A minibinder against a Kocuria tetracycline repressor-like domain

A cysteine sits in the middle of this binding site, on a helix where a glycine, a leucine and a valine are its neighbours. The site belongs to a tetracycline repressor-like C-terminal domain-containing protein from Kocuria, and the sequence used here may be just one domain of it.

Target sequence: MPGAPRAVRTGIREGIFHDVPANRIGASLCTGVHGWIAIEMHRPVLPGEDADAAYDRHVHALLRAWCTSTPLDA

The binder is a 94-residue miniprotein with three helices.

Starting design: LDKNYEKLSEKEKIKYLSHLIDIDMLSVIMALFEDDDDGLSDDERLEKIKKKAIEIFNFYMKEIKKLKKPEKLERQLKRDFKFFLIIYNLIKNH

The predicted pose of the binder on its target:
């Protein structure tokens, strides 16, 4: 028998994300990021803030769907 | 790395490393979302995960830089690590 589990980690992660199983949130985000990276592997590496900034916007857009607040604007 | 890795062509090495990077970085990213019943405080567990992510990053960056054309894998690894850090900092600073 497992010992008494640490109380469900509800405070930190629930305060950030919607009440949905955490692994579903992680899987959704990872799929979106993986899709970006897979497409990007077909393109040459070009120095430039535009590609990095676009990736940052993509990640933050994905996070907006799952976050209960808008900490990403900070 | 697999003992047969050194026998691969550079194109095969890139494909193989790309796959391993995905697996290892996914593992530490998903760890940020999971509870672990190991007796650690939240701060201790997050620091352990971050240390592992840094070890993974350093390991693959070293292997990538041995390649003749490392730049696409470098970009992939940096994208994954940036994603890890965004989530890590979101959770850590909440």
């Amino acid at each position: 028998m497992p010992g008494a589990p640490r109380a469900v980690r509800t405070g930190i992660r629930e305060g950030i994300f919607h009440d949905v199983p955490a692994n579903r949130i992680g899987a959704s985000l990872c799929t979106g990021v993986h899709g970006w990276i897979a497409i990007e592997m077909h393109r040459p590496v070009l120095p430039g803030e535009d590609a990095d900034a676009a990736y940052d916007r993509h990640v933050h857009a994905l996070l907006r769907a799952w976050c209960t607040s808008t900490p990403l604007d900070a | 790395l697999d003992k047969n890795y050194e026998k691969l062509s550079e194109k095969e090495k890139i494909k193989y490393l790309s796959h391993l990077i995905d697996i290892d970085m996914l593992s530490v990213i998903m760890a940020l979302f999971e509870d672990d019943d190991d007796g650690l405080s939240d701060d201790e567990r997050l620091e352990k995960i971050k240390k592992k992510a840094i070890e993974i990053f350093n390991f693959y960056m070293k292997e990538i830089k041995k390649l003749k054309k490392p730049e696409k894998l470098e970009r992939q690894l940096k994208r994954d690590f940036k994603f890890f850090l965004i989530i890590y900092n979101l959770i850590k600073n909440h």

Every structure and binding outcome described here comes from computation, and none has been measured.

In the starting model, binder helix 1 lies across target G26 and C30, and helix 2 approaches the target loop that carries I12. Helix 3 runs the length of the site, from target M41 and V45 at one end to I16 and F17 at the other. Each step makes one replacement in the best design so far and is judged against that design.

Step 1. F33Y adds a hydroxyl to a helix 1 phenylalanine that rests against target F17, A22, G26 and L29. With this replacement, the binder is predicted to underperform the best design so far, which is still the starting sequence. The tyrosine keeps only the contact with G26, and farther off, binder I87 leaves target L63 and binder H94 leaves target G15. This largely nonpolar patch probably offers the hydroxyl neither room nor a partner, so the ring cannot settle as before. F33 stays.

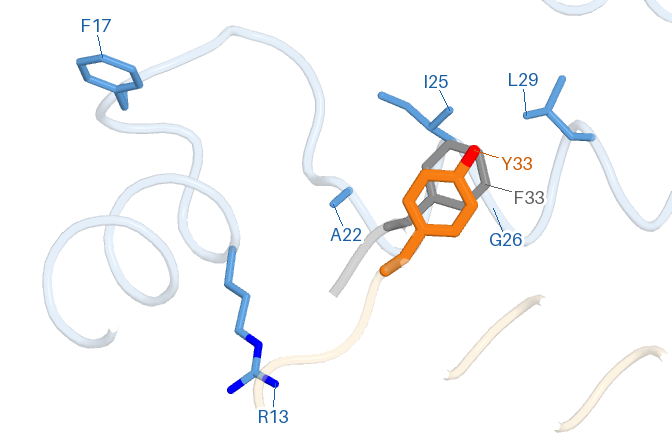
Binder replacement F33Y beside target F17, A22, G26 and L29, with the old side chain in gray, the new one in orange and the target residues in blue. Here and below, any dashes link polar atoms that lie close in one sampled model; the discussion ignores those that don't recur across predictions.

Step 2. F83I puts a branched aliphatic side chain on helix 3, where the phenylalanine ring lies among target L29, C30, V33 and V59. The prediction is that this hurts binding badly. The binder can no longer be placed on the target with confidence, so there are no new contacts to read. My inference is that isoleucine, shorter and branched close to the backbone, cannot fill the space that the ring occupies. It is not kept.

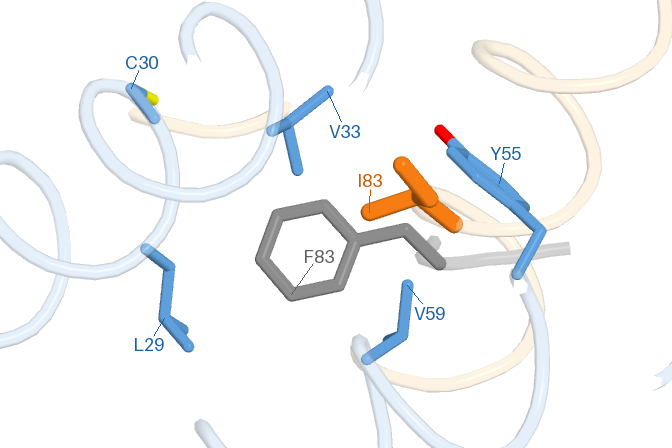
Binder replacement F83I, with target L29, C30, V33, Y55 and V59.

Step 3. F83L tries leucine in place of the same ring, again facing target L29, C30, V33 and V59. Predicted binding by this variant trails far behind that of the best design so far, and no reliable arrangement of the complex emerges. Leucine is hydrophobic and sits comfortably in a helix, which suggests that those qualities are not enough here and that the size or flatness of the ring matters. Leucine is dropped too.

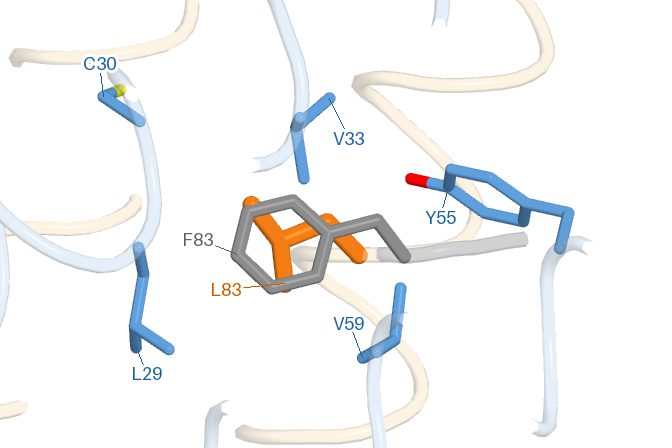
Binder replacement F83L, with target L29, C30, V33, Y55 and V59.

Step 4. F83H offers that same hollow, lined by target L29, C30, V33 and V59, an imidazole in place of the phenyl ring. This binder is expected to hold the target much more loosely. Its position is again too uncertain for contacts to be assigned. Histidine is flat and aromatic, but smaller and more polar. Taken with isoleucine and leucine, it suggests that the hollow needs a side chain that is both large and nonpolar. F83 remains.

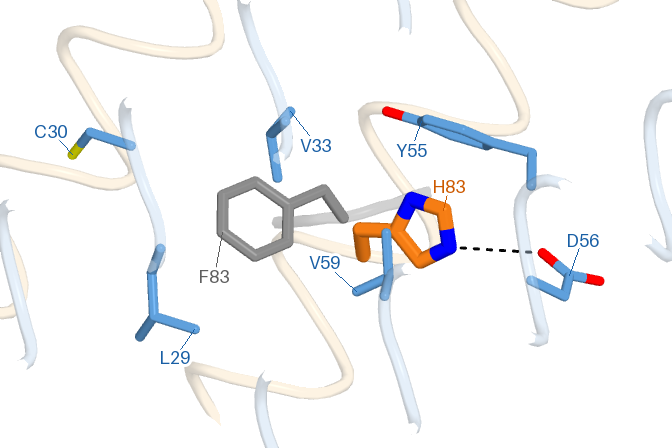
Binder replacement F83H, with target L29, C30, V33, Y55, D56 and V59.

Step 5. L32F enlarges a helix 1 residue whose contact with the target is a hydrogen bond from its own backbone to R13. With phenylalanine here, the binder is predicted to outbind the best design so far. The backbone bond persists, and the differences appear elsewhere. Binder D22 gains a hydrogen bond to target H34, binder F33 reaches target I25, and binder D42 meets target G11. Meanwhile binder E71 leaves target V45, and binder R75 loses its bonds to the backbone of target R43 and P44. The larger side chain may subtly reseat the binder, but its own contacts do not explain the gain. L32F is carried forward.

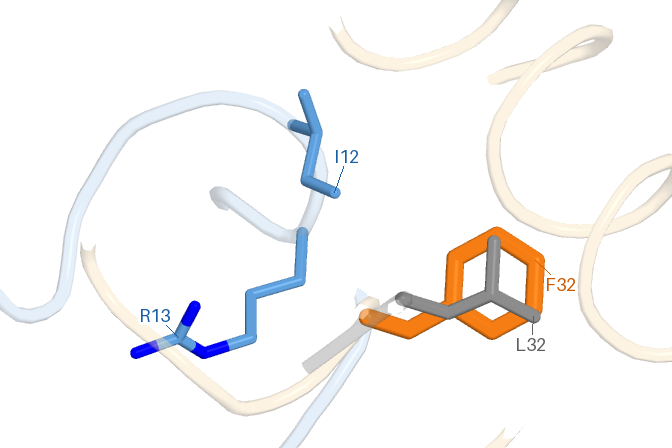
Binder replacement L32F, with target I12 and R13.

Step 6. D42Y replaces a small acidic residue on helix 2 that lies against G11 and I12 of the target loop. In the model, this seems to hurt binding. The tyrosine keeps both contacts and adds a hydrogen bond to the backbone of I12. Around it, binder F32 loses its backbone bond to target R13, binder F33 trades target G26 for R13, and binder H94 loses a bond to the backbone of target E14, although binder E71 and R75 recover some contacts at the far end. Making room for the ring may disturb the fit along the loop by more than the new bond repays. D42 stays.

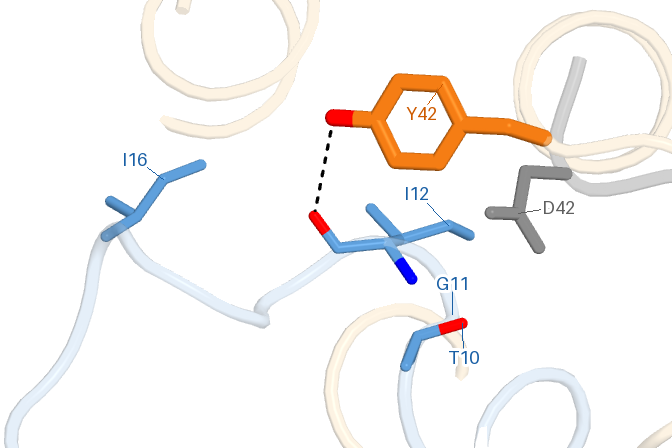
Binder replacement D42Y, with target T10, G11, I12 and I16.

Step 7. L46K puts a positive charge one turn farther along helix 2, where the leucine only grazes target I12. Computed binding by this variant falls short of that of the best design so far. The lysine finds no lasting partner on the target. Binder F32 loses its backbone bond to target R13, binder D35 loses a salt bridge to the same arginine, and binder D42 comes away from target G11. A charge plausibly suits the neighbourhood of I12 and R13 less well than a leucine does, loosening the hold on the loop. L46 is retained.

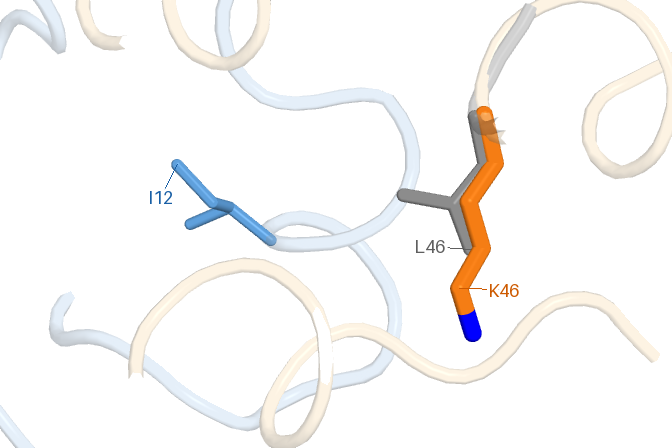
Binder replacement L46K, with target I12.

Step 8. F57Y adds a hydroxyl to a helix 2 phenylalanine that makes no persistent contact with the target. This version is predicted to bind much like the best design so far. The tyrosine does not engage the target either, and the only loss is between binder L90 and target L72. The position is probably too far from the interface for so small a change to matter. The replacement is not adopted.

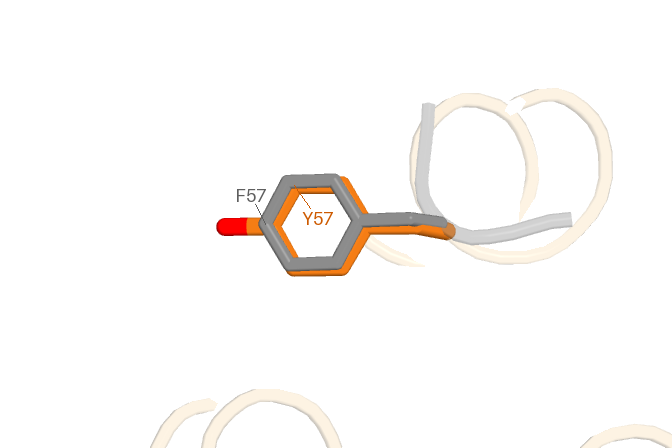
Binder replacement F57Y, with no target residue close enough to be drawn.

Step 9. D80Y exchanges an aspartate on helix 3 that just brushes target V33, I37 and Y55 for a tyrosine. With it included, the binder is expected to bind better than the best design so far. The ring lies against target V33 and I37, and the tyrosine hydrogen-bonds to target H34, which gives up its bond to binder D22. Binder L26 now touches H34 as well, while binder M30 and E71 pick up target N23 and V45, respectively. The likely explanation is that a short carboxylate is poorly matched to this nonpolar surface, whereas tyrosine can cover it and still offer the histidine a polar tip. D80Y is carried forward alongside L32F.

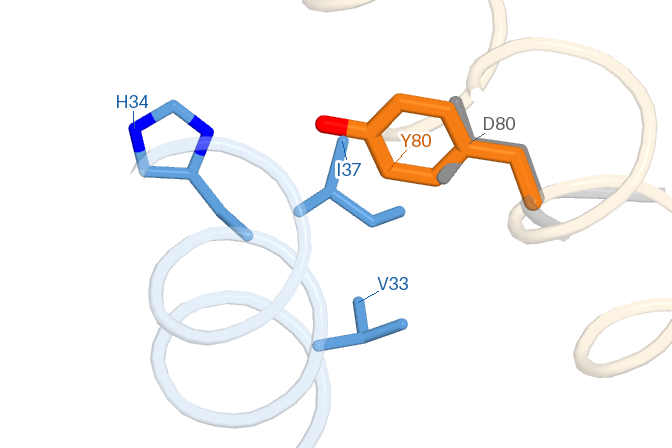
Binder replacement D80Y, with target V33, H34 and I37.

Step 10. M30H changes a helix 1 methionine that stretches over target N23, G26 and C30. By the prediction, this makes little difference to binding. Histidine still covers G26 and C30 but misses N23. Binder I29 also slips off target C30, and binder L46 off target I12. Covering the helix surface near the glycine may be most of what this position needs to do. M30 stays.

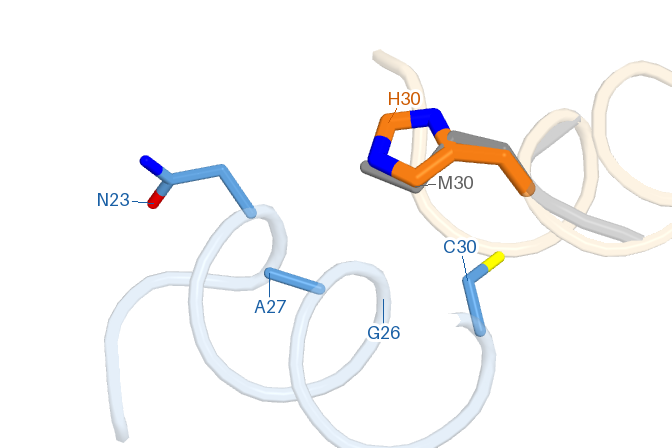
Binder replacement M30H, with target N23, G26, A27 and C30.

Step 11. K72H alters a lysine near the start of helix 3 that leans on target M41 and hydrogen-bonds to its backbone. Modelled binding by this variant resembles that of the best design so far. Histidine stays against M41, also touches target V45, and bonds to the backbone of target R43 instead, while binder L46 loses target I12. It looks like a roughly even exchange at the edge of the site, and it is not taken up.

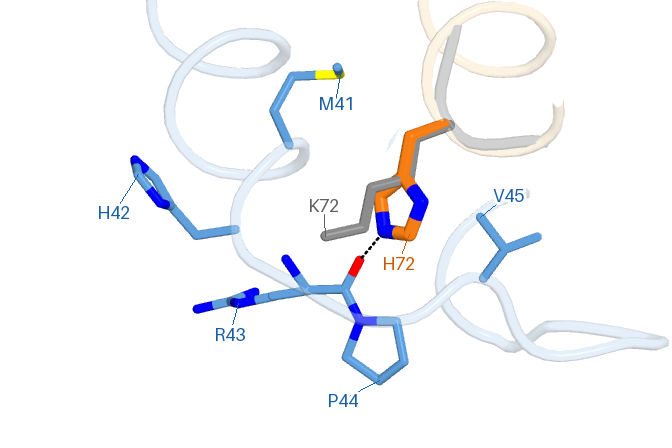
Binder replacement K72H, with target M41, H42, R43, P44 and V45.

Step 12. R75N shortens a helix 3 arginine that forms a salt bridge with target E40, lies against E40 and V45, and hydrogen-bonds to the target backbone at E40, R43 and P44. The resulting binder is predicted to hold the target about as tightly as the best design so far. Asparagine makes only a hydrogen bond to E40, and binder E71 leaves target V45. The arginine's network apparently contributes less than its appearance suggests, perhaps because water competes for these polar groups. R75 is kept.

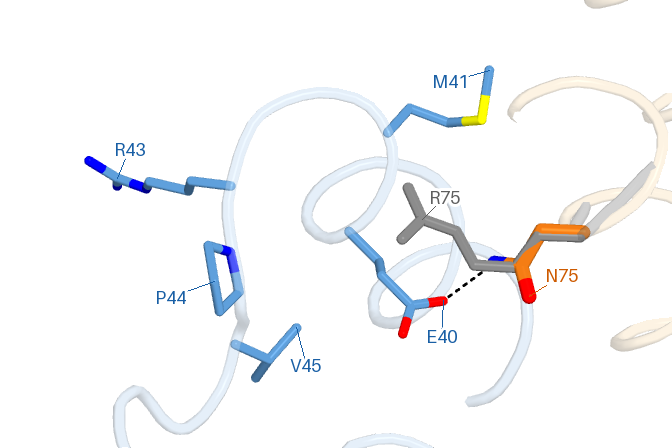
Binder replacement R75N, with target E40, M41, R43, P44 and V45.

Step 13. K72E reverses the charge of the lysine that contacts the side chain and backbone of target M41. With glutamate there, the binder is expected to track the best design so far closely. It still rests on M41 but loses the hydrogen bond. Binder E71 also lets go of target V45, and binder R75 of the backbone of target R43 and P44. As with histidine, the lysine's charge and its bond to M41 seem dispensable. The design is left as it is.

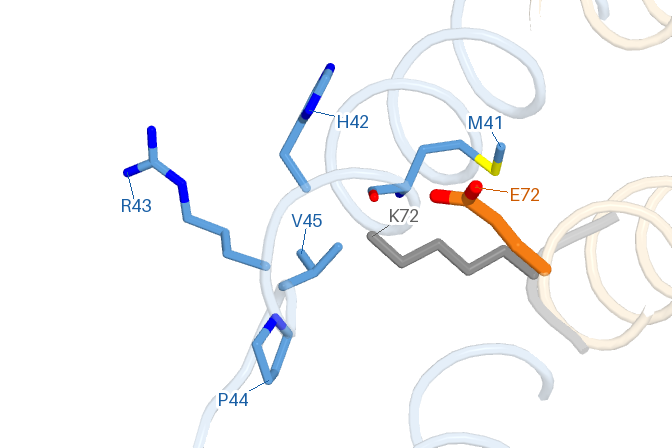
Binder replacement K72E, with target M41, H42, R43, P44 and V45.

Step 14. R79H replaces a helix 3 arginine that lies along target I37 and Y55, forms salt bridges with target E40 and D52, and bonds through its own backbone to Y55. This seems to matter little for predicted binding. Histidine preserves the packing and the backbone bond, and hydrogen-bonds to E40. Binder R75 takes over the salt bridge to D52 while losing its bonds to the backbone of target E40 and R43, and binder E71 leaves target V45. The retained packing and the neighbouring arginine may together make up for the lost charge. R79 stays.

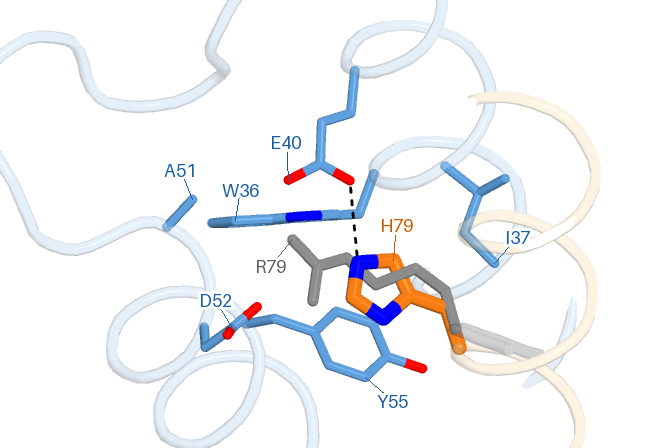
Binder replacement R79H, with target W36, I37, E40, A51, D52 and Y55.

Step 15. K72D puts a short acidic side chain in place of the lysine that touches target M41 and bonds to its backbone. Computed binding by this variant is close to that of the best design so far. Aspartate behaves like glutamate, with the hydrogen bond gone and the same losses at binder E71 and R75. Every residue tried here keeps contact with M41, and the position appears largely indifferent to charge. K72 remains.

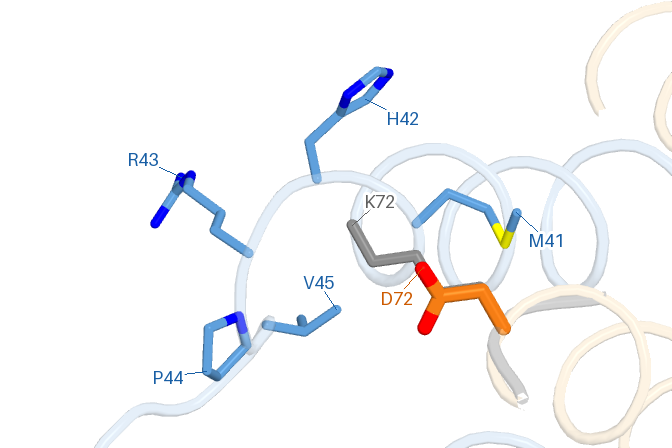
Binder replacement K72D, with target M41, H42, R43, P44 and V45.

Step 16. L90I moves the branch point of a leucine, late in helix 3, that nestles against target I16, F17 and L72. This binder is predicted to bind about as well as the best design so far. Isoleucine only skims target I16 and L63, so the contacts do not explain why the change costs so little. L90 is retained.

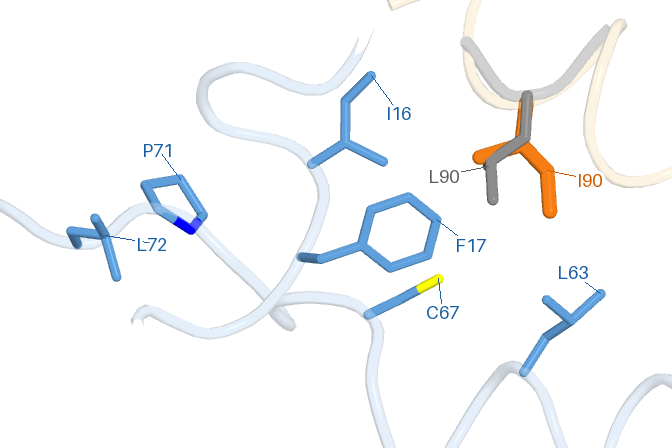
Binder replacement L90I, with target I16, F17, L63, C67, P71 and L72.

The best design overall is the one from step 9, carrying L32F and D80Y. It is predicted to bind far better than the starting design, and its interface is modelled with confidence.

Final design: LDKNYEKLSEKEKIKYLSHLIDIDMLSVIMAFFEDDDDGLSDDERLEKIKKKAIEIFNFYMKEIKKLKKPEKLERQLKRYFKFFLIIYNLIKNH

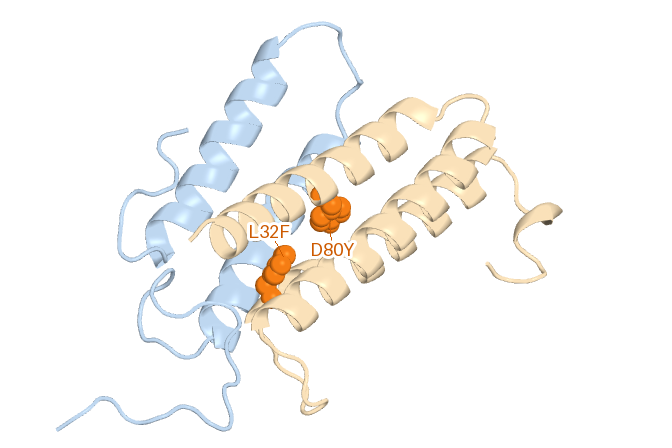
The whole final complex, with the target in pale blue, the binder in pale orange and the side chains introduced by L32F and D80Y as orange spheres.

What the predictions favor against this target is a group of aromatic side chains on its nonpolar helical surface. Binder position 83 is the most sensitive of those tested and wants phenylalanine against target L29, V33, V59 and L63. Binder position 33 prefers phenylalanine to tyrosine against target F17, A22, I25, G26 and L29. At binder position 80, tyrosine is favored over aspartate, probably because it covers target V33 and I37 and has H34 as a polar partner. Beside the target loop, the preferred binder residues are F32, D42 and L46, all of which touch target I12 in the final model.

The polar end of the interface is more forgiving. Binder K72, R75 and R79 can each give up their positive charge with little predicted effect, although they are only tested one at a time, and M30H, F57Y and L90I are tolerated too. The choices to avoid on the binder, by these predictions, are a smaller or more polar side chain at 83, a hydroxyl on the ring at 33, a bulky tyrosine at 42 and a lysine at 46.